Designing a minibinder against a DUF3291 domain-containing protein

A patch rich in leucines, bordered by arginines and lysines, poses a double chemical problem: a binder must cover greasy side chains while accommodating the positive charges beside them. The target here, a DUF3291 domain-containing protein from a Bryobacteraceae bacterium, presents such a site across helices and neighbouring strands.

Target sequence: MFVSITRLRLRSLLFLPAFLLLNQRCLKQLRSSPGFVRGGELLDKGLTFWTVTLWTSEREMKSFRGADAHSEAMKLLPEWCNEAAIAHWQQDESDLPTWPEAHRKLNETGRLSRVNRPGQNHTARRFREPSSASWRASSFTAS

The starting binder has 84 residues and three helices: QVLSVFFLGGTAEVLAEKYSKDLYKDLEEIEENRENLSKEEIKEKVKKALEKFEKKILKKVPDADKIDIKAFVKVMLELLDEAQ

The two are predicted to dock like this:
């Protein structure tokens, strides 16, 4: 199973409504994407958003990433975010990693994504521990 | 609890997309004036814009979909309260 995690932090409150609406469109695309198995999102503190997705192949994840609503998001997020990072790995199990596991993977093998106005934490590769109260986290499966 | 908030569908999704233009206009007006506003003033204006957006949708959405819209906007408002 191929795993992809993304952690994003918005640099301003003013982007929050537009981000969440675009996220709805991306989730709709995700749930019908070939090779998507299951995923989760975390609405973390400090305008920070985590996504974890599980795929049958890396190729299928890349096809999703470059299409439709997600392609639009990739154009907008460098301006909206002051922190952006990703990590990818292969695993045998079909269960999602926990948020502490996702955080650990990000620290170990994470790559910074380009943002137009990086904050100090982004430049320093510092990732705050996720806050995962039950109302903050959701999970979903392919439709 | 949170599951329905991330998966707006049907009429709720269509109306949210339709009325997002009014919301974006309100947010642009706040951005244009941002240098004259404190962080707290920006937060209050964004909350007001979100509440206006919600009210417009709730007037037109079927009763069965109102819970999903309220949950979606409630999550936005909670995240806004936490932002610094």

However plausible they seem, all structures and binding effects described here are computed predictions, not measurements. Each variant makes one or two swaps in the parent, meaning the best design so far, and is compared with it. Target residues are always marked as such; all others belong to the binder.

1. Does Val75 to Asp, together with Leu80 to Met, weaken or strengthen binding to the target? Prediction: Weakens. In helix 3, Asp75 trades valine's slight contact with target Leu43 for a salt bridge to target Arg136, and Met80 reaches target Leu16 and Pro17 as well as Leu13. However, Phe7 leaves target Arg31 and Phe140, and Phe72 leaves target Leu20. These losses may outweigh the gains, though neither swap can be blamed alone.

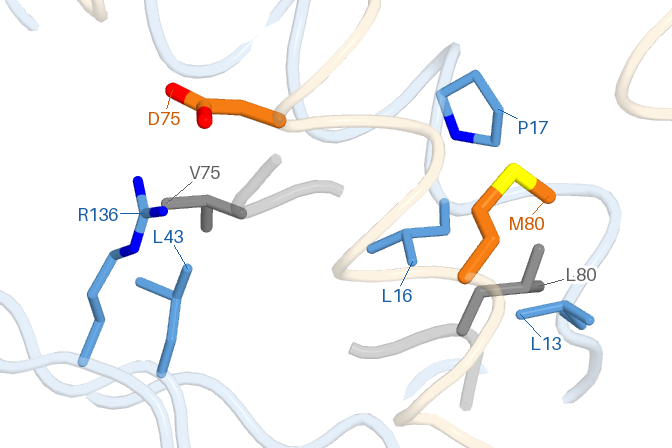
Val75 to Asp and Leu80 to Met near target Leu13, Leu16, Pro17, Leu43 and Arg136, with old side chains gray, new ones orange and target residues blue. These views use one predicted model apiece and draw its polar contacts as dashes; a bond that most other predictions lack is treated as absent in the text.

2. Should the variant with Glu31 to Asp and Glu78 to Val be considered a downgrade from the parent? Prediction: No, an upgrade. Position 31, in helix 1, rests against target Leu14 with either acid. In helix 3, Glu78 only grazes target Trp135, whereas Val78 settles against it. A nonpolar partner for that ring plausibly helps, but the swaps are not tested separately. Both are carried forward.

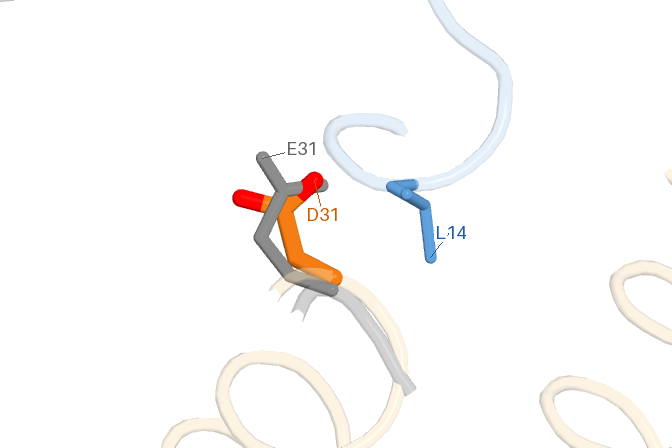
Glu31 to Asp beside target Leu14.

3. Is complex formation favoured or disfavoured by Glu13 to Tyr with Leu23 to Pro? Prediction: Strongly disfavoured. Glu13's salt bridge to target Lys28 disappears, and Tyr13 meets target Pro17, Ala18 and Leu21 in a shifted pose. Pro23 loses leucine's light contact with target Pro17 and Leu21, and Leu8 loses its backbone hydrogen bond to target Gln24. Both the missing charge pair and proline's tendency to distort a helix, here helix 1, could contribute.

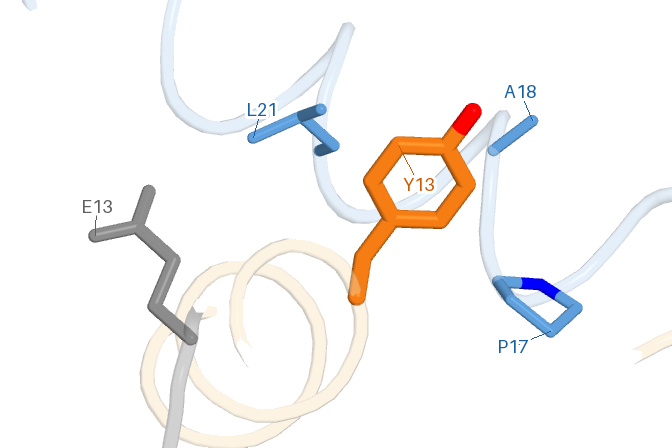
Glu13 to Tyr with target Pro17, Ala18 and Leu21, the parent overlaid on the variant's pose.

4. Does Phe53 to Leu weaken or strengthen binding? Prediction: Weakens greatly. Phe53, in helix 2, lies against target Leu21, which the smaller leucine scarcely reaches. The binder repositions, taking Tyr24 off target Leu21 and Phe7 off target Leu27 and Arg31. The ring may therefore support packing well beyond its own contact.

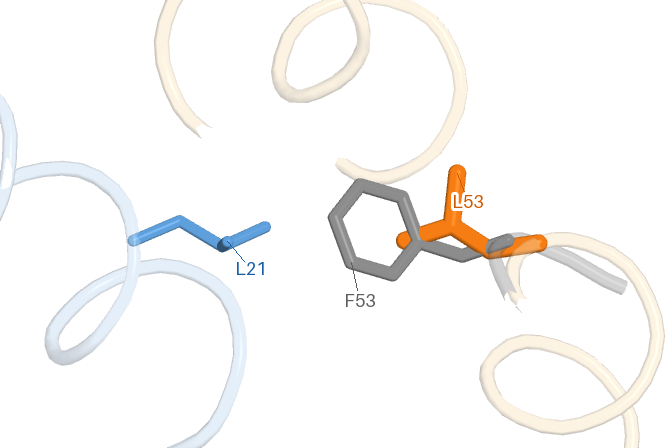
Phe53 to Leu beside target Leu21, the parent overlaid on the variant's pose.

5. We would like to know whether Val2 to His with Leu27 to Ser is a downgrade from the parent; is it? Prediction: Yes, a downgrade. In the opening loop, His2 gives up valine's faint contact with target Ala137 and Ser138. In helix 1, Leu27 covers target Pro17, while Ser27 merely brushes target Leu14. Tyr24 also leaves target Leu21. Small, polar serine probably suits this greasy surface poorly, although its effect is not isolated.

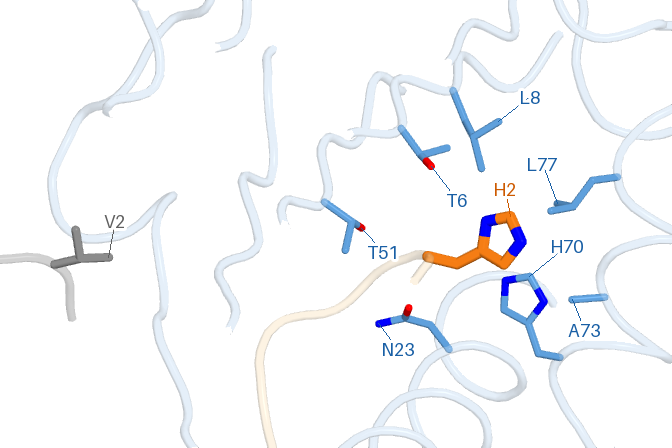
Val2 to His with target residues including Thr6, Leu8, Asn23 and His70, the parent overlaid on the variant's pose.

6. Is complex formation favoured or disfavoured by Ser20 to Asp? Prediction: Disfavoured. This helix 1 position exchanges a glancing contact with target Leu21 for one with target Arg25, without forming a salt bridge. The pose changes, costing Phe7 its contacts with target Leu27 and Arg31 and Leu8 its hydrogen bond, while Arg34 nears the like-charged target Arg117. A carboxylate may be hard to accommodate beside the leucine patch.

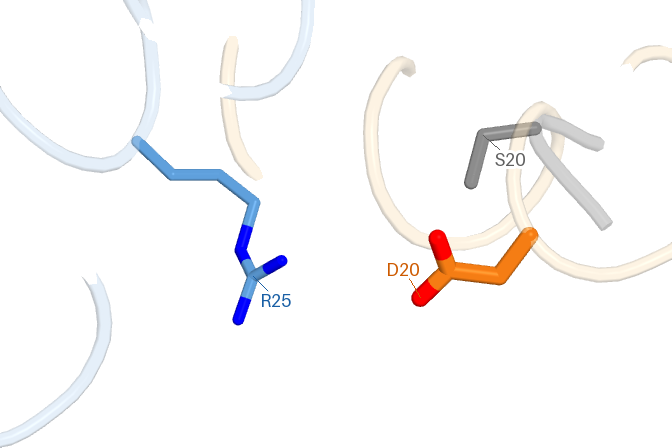
Ser20 to Asp near target Arg25, the parent overlaid on the variant's pose.

7. Does Phe7 to Ile, combined with Ser20 to Asp, weaken or strengthen binding? Prediction: Weakens. From the opening loop, Phe7 reaches target Leu27, Arg31 and Phe140, but Ile7 finds no lasting partner. Asp20, like serine, just skims target Leu21, and Leu8's hydrogen bond again breaks. A broad ring seems better shaped for position 7, but Asp20 is unfavourable alone, so isoleucine's share is uncertain.

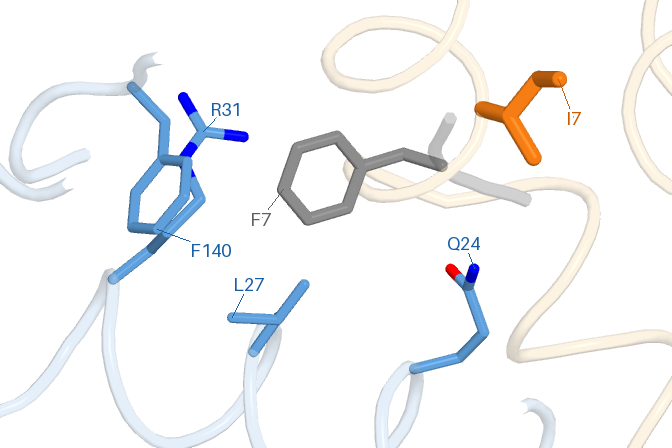
Phe7 to Ile with target Gln24, Leu27, Arg31 and Phe140.

8. Should the Glu82 to Tyr variant be considered a downgrade from the parent? Prediction: Yes, a large downgrade. At the end of helix 3, Glu82 forms a salt bridge with target Arg136; uncharged tyrosine leans on target Trp135 instead. Although Glu17 gains a bridge to target Arg25, helix 1 loses packing against target Leu14, Pro17 and Leu21. The original charge pair may help seat the whole binder.

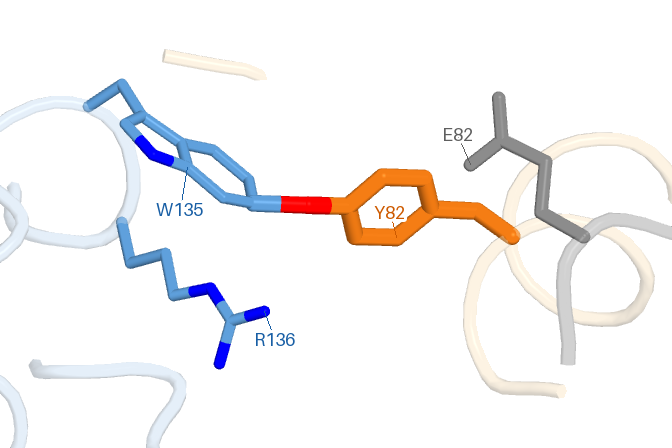
Glu82 to Tyr with target Trp135 and Arg136, the parent overlaid on the variant's pose.

9. Is complex formation favoured or disfavoured by Leu23 to Arg? Prediction: Strongly disfavoured. Leu23 lightly touches target Pro17 and Leu21, whereas Arg23 makes no stable contact. Tyr24 leaves target Leu21, while Leu27 and Val46 pick up target Leu14. These modest changes hardly explain so large an effect; perhaps leucine helps hold helix 1 in place.

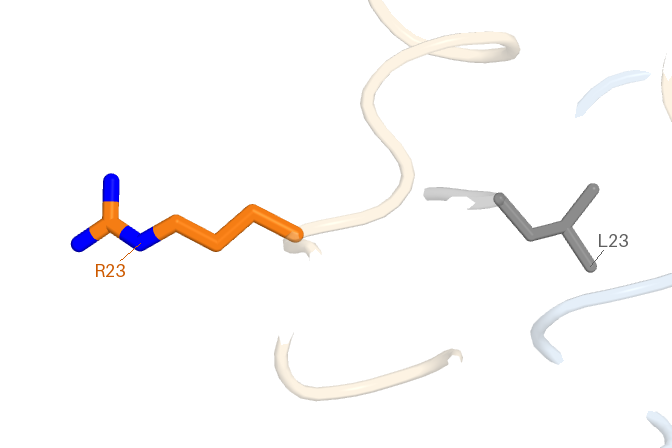
Leu23 to Arg, the parent overlaid on the variant's pose, with no target residue near enough to draw.

10. Does Glu17 to Lys, together with Phe72 to Leu, weaken or strengthen binding? Prediction: Neither; it is about steady. In helix 1, Lys17 drops glutamate's marginal contact with target Arg25. In helix 3, Phe72 meets target Leu20, Leu21 and Gln24, while Leu72 only grazes target Leu21. The contacts do not explain why this loss is tolerated, and the swaps could offset each other. The parent is kept.

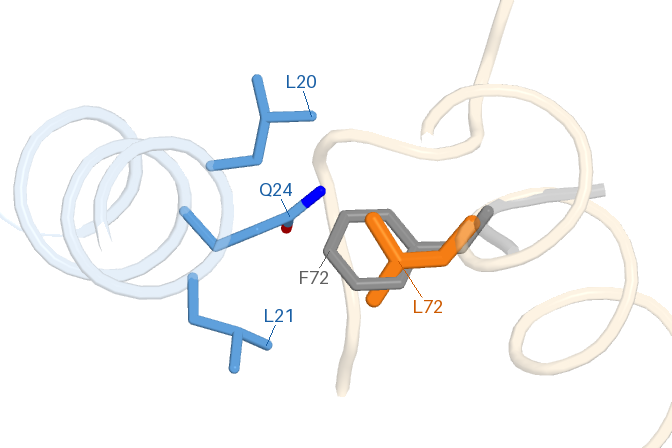
Phe72 to Leu with target Leu20, Leu21 and Gln24.

11. Does the Leu27 to Ile variant count as a downgrade from the parent? Prediction: Yes, a downgrade. The side chain moves from target Pro17 to target Leu14 and Phe15. Despite some gains elsewhere, Val78 loses target Trp135 and Leu79 loses target Phe49. Isoleucine is as large as leucine but branches nearer the backbone, which suggests that shape matters here as well as greasiness.

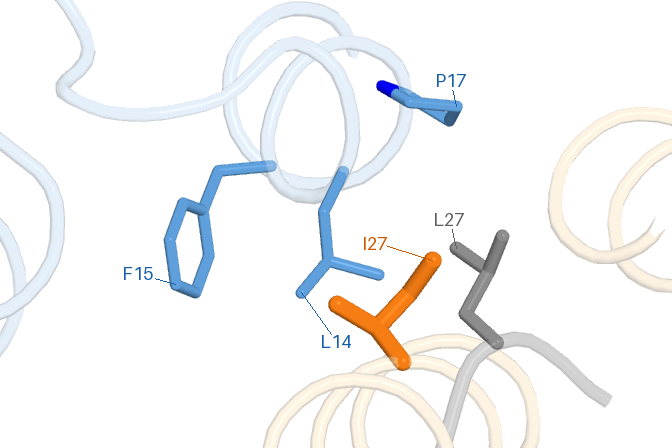
Leu27 to Ile with target Leu14, Phe15 and Pro17.

12. Is complex formation favoured or disfavoured by Phe53 to Asn? Prediction: Disfavoured. Polar Asn53 loses the ring's contact with target Leu21, Phe7 leaves target Arg31, and Leu8 no longer hydrogen-bonds to target Gln24. Both replacements at position 53 point to a need for a large ring, though it is unclear why asparagine costs less than leucine.

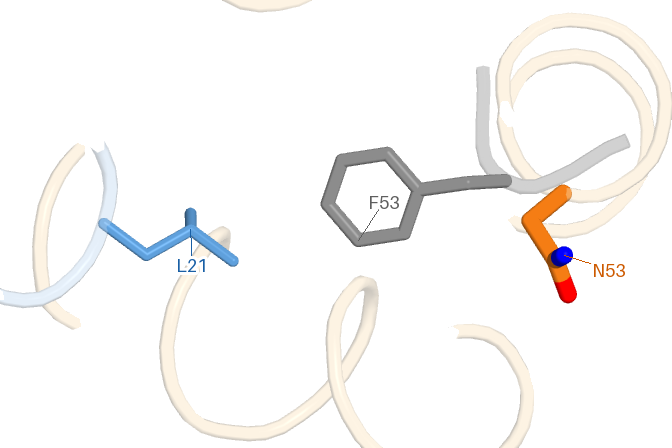
Phe53 to Asn beside target Leu21.

13. Does Leu79 to Lys weaken or strengthen binding? Prediction: Weakens. Leu79, in helix 3, nestles among target Leu16, Leu43 and Phe49. Lysine keeps two of these partners and hydrogen-bonds to the backbone of target Asp44 and Gly46, but it loses target Leu43 and brings positive charge near target Arg136. The new bonds apparently cannot repay the repulsion and lost packing.

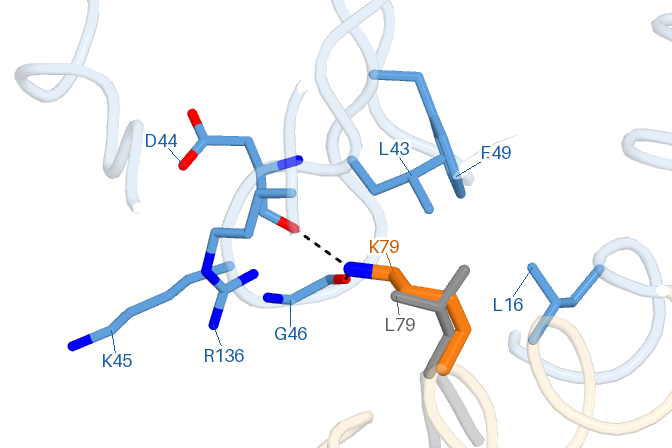
Leu79 to Lys with target Leu16, Leu43, Asp44, Lys45, Gly46, Phe49 and Arg136.

14. Should the Asp31 to Arg variant be considered a downgrade from the parent? Prediction: No, an upgrade. Both side chains lie against target Leu14, but nearby Arg34 no longer sits close to the like-charged target Arg11. Relief of that repulsion may help, as might arginine's longer hydrocarbon stretch beside the leucine; no new salt bridge accounts for the gain. Arg31 is carried forward alongside Val78.

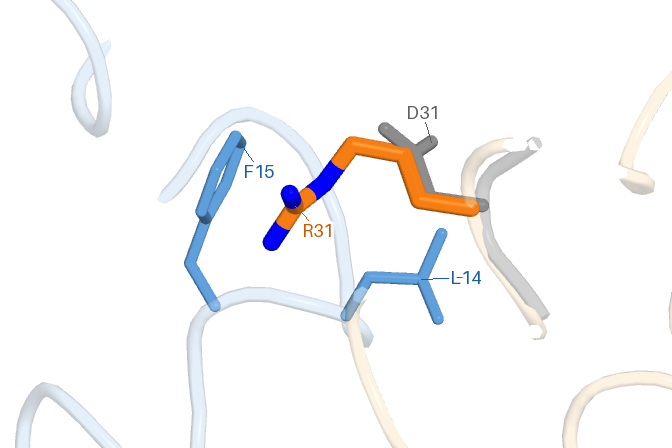
Asp31 to Arg with target Leu14 and Phe15.

15. Is complex formation favoured or disfavoured by Glu82 to Leu? Prediction: Strongly disfavoured. Like tyrosine earlier, leucine exchanges the salt bridge to target Arg136 for contact with target Trp135. Leu79 gains target Leu20, while Phe53 loses target Leu21. Two quite different uncharged side chains now give the same result, suggesting that the negative charge is what counts.

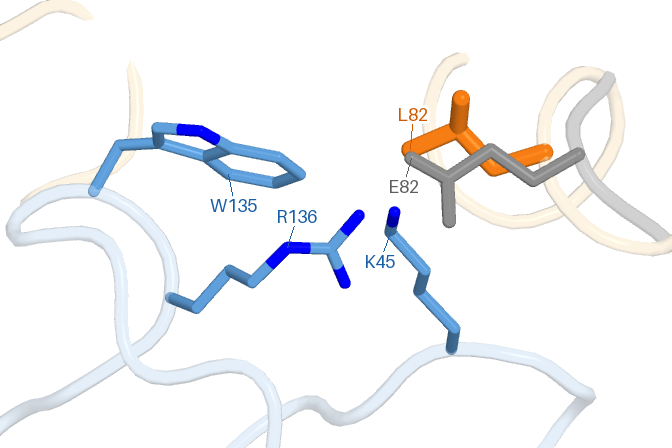
Glu82 to Leu with target Lys45, Trp135 and Arg136.

16. Does Glu82 to Leu, combined with Ala83 to Leu, weaken or strengthen binding? Prediction: Weakens greatly. In the parent, Glu82 pairs with target Arg136, and Ala83, just past helix 3, tucks against target Leu13 and Leu47. The variant cannot be placed reliably, so its contacts are unknown. Leu82 is already very costly alone, leaving the effect of extra bulk at position 83 unresolved.

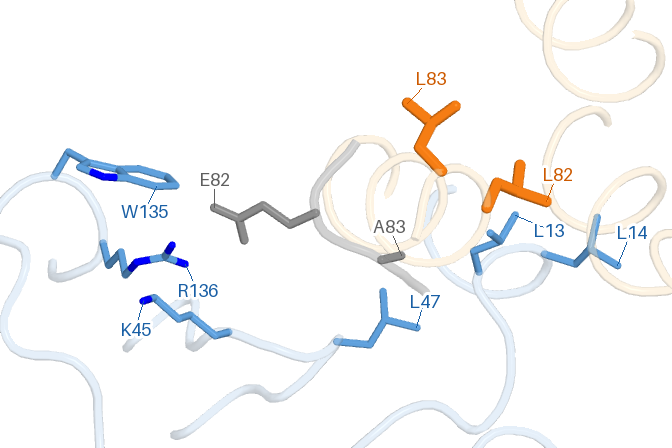
Glu82 to Leu and Ala83 to Leu, overlaid on the parent's pose, with target residues including Leu13, Leu47, Trp135 and Arg136.

17. Does the variant with Val2 to Glu and Leu79 to Ala count as a downgrade from the parent? Prediction: Yes, a downgrade. Glu2 lies against target Trp135, replacing valine's faint contacts with target Ser134, Ala137 and Ser138. Ala79 retains target Leu16 but loses target Leu43 and Phe49. The binder shifts, and Phe53 and Met76 leave target Leu21. Alanine probably underfills the hydrophobic cluster, though Glu2 may also contribute.

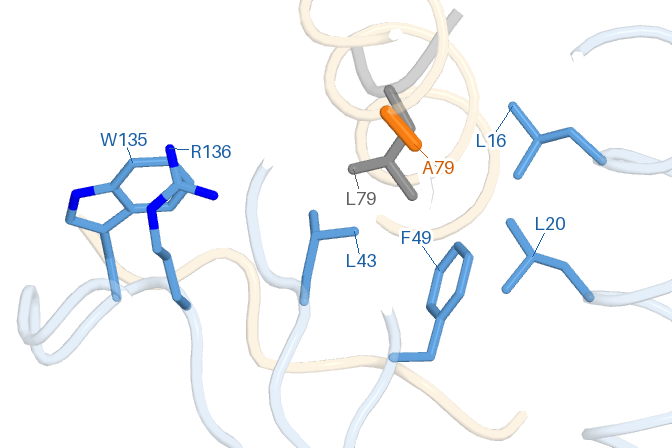
Leu79 to Ala with target residues including Leu16, Leu20, Leu43 and Phe49.

18. Is complex formation favoured or disfavoured by Phe6 to Leu with Leu27 to Ile? Prediction: Strongly disfavoured. In the parent's opening loop, Phe6 covers target Leu20 and Leu43 and makes a backbone hydrogen bond to target Gln24, while Leu27 in helix 1 covers target Pro17. No trustworthy arrangement emerges for the variant. Ile27 alone costs less, which hints that the ring matters, although that comparison involves an earlier parent.

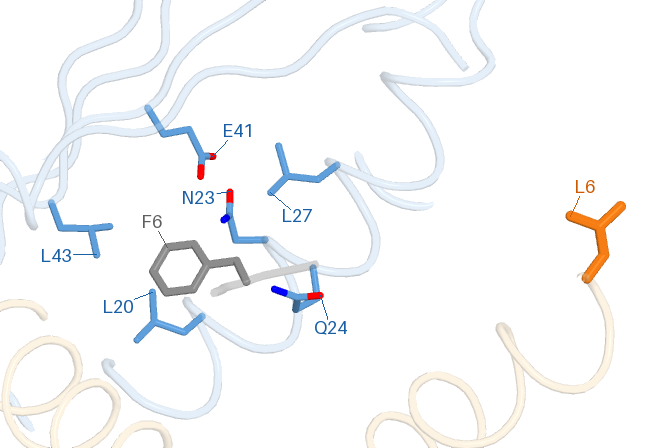
Phe6 to Leu, overlaid on the parent's pose, with target residues including Leu20, Gln24, Leu27 and Leu43.

The best design overall is variant 14, which differs from the start by Glu31 to Arg and Glu78 to Val. It is predicted to be a far better binder than the starting design, and its interface is modelled with confidence.

Final sequence: QVLSVFFLGGTAEVLAEKYSKDLYKDLEEIRENRENLSKEEIKEKVKKALEKFEKKILKKVPDADKIDIKAFVKVMLVLLDEAQ

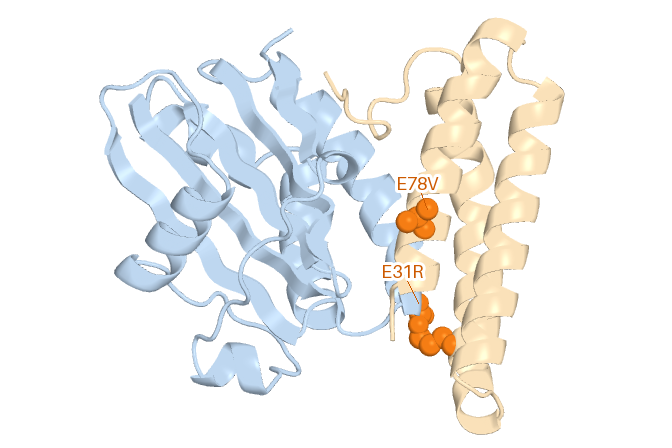
The whole final complex, with the target pale blue, the binder pale orange and the side chains that differ from the start as orange spheres.

The predictions favour a binder that covers the target's hydrophobic patch with closely fitting side chains. Leu27 suits target Pro17, aromatic Phe53 suits target Leu21, and Leu79 fills the space among target Leu16, Leu43 and Phe49. Tyr24 and Met76 add to this cover, although neither is varied. Leu23 appears worth keeping despite its slight contact. In the opening loop, the preferred arrangement has rings at positions 6 and 7 and backbone hydrogen bonds to target Gln24, though those rings are only replaced in paired swaps.

At the rim, the clearest predicted preference is for an acid at position 82, facing target Arg136. Glu13 makes a similar pair with target Lys28, but is not tested alone. Arginine is favoured over aspartate at position 31, and valine at 78, against target Trp135, belongs to a favourable pair of swaps.

The predictions argue against putting aspartate at position 20 or positive charge at 23 or 79, against shrinking Phe53 or reshaping Leu27, and against trading the Glu82 salt bridge for nonpolar contact. Several unfavourable variants gain contacts at the swapped residue while losing others farther away, so each swap is best judged across the whole modelled interface.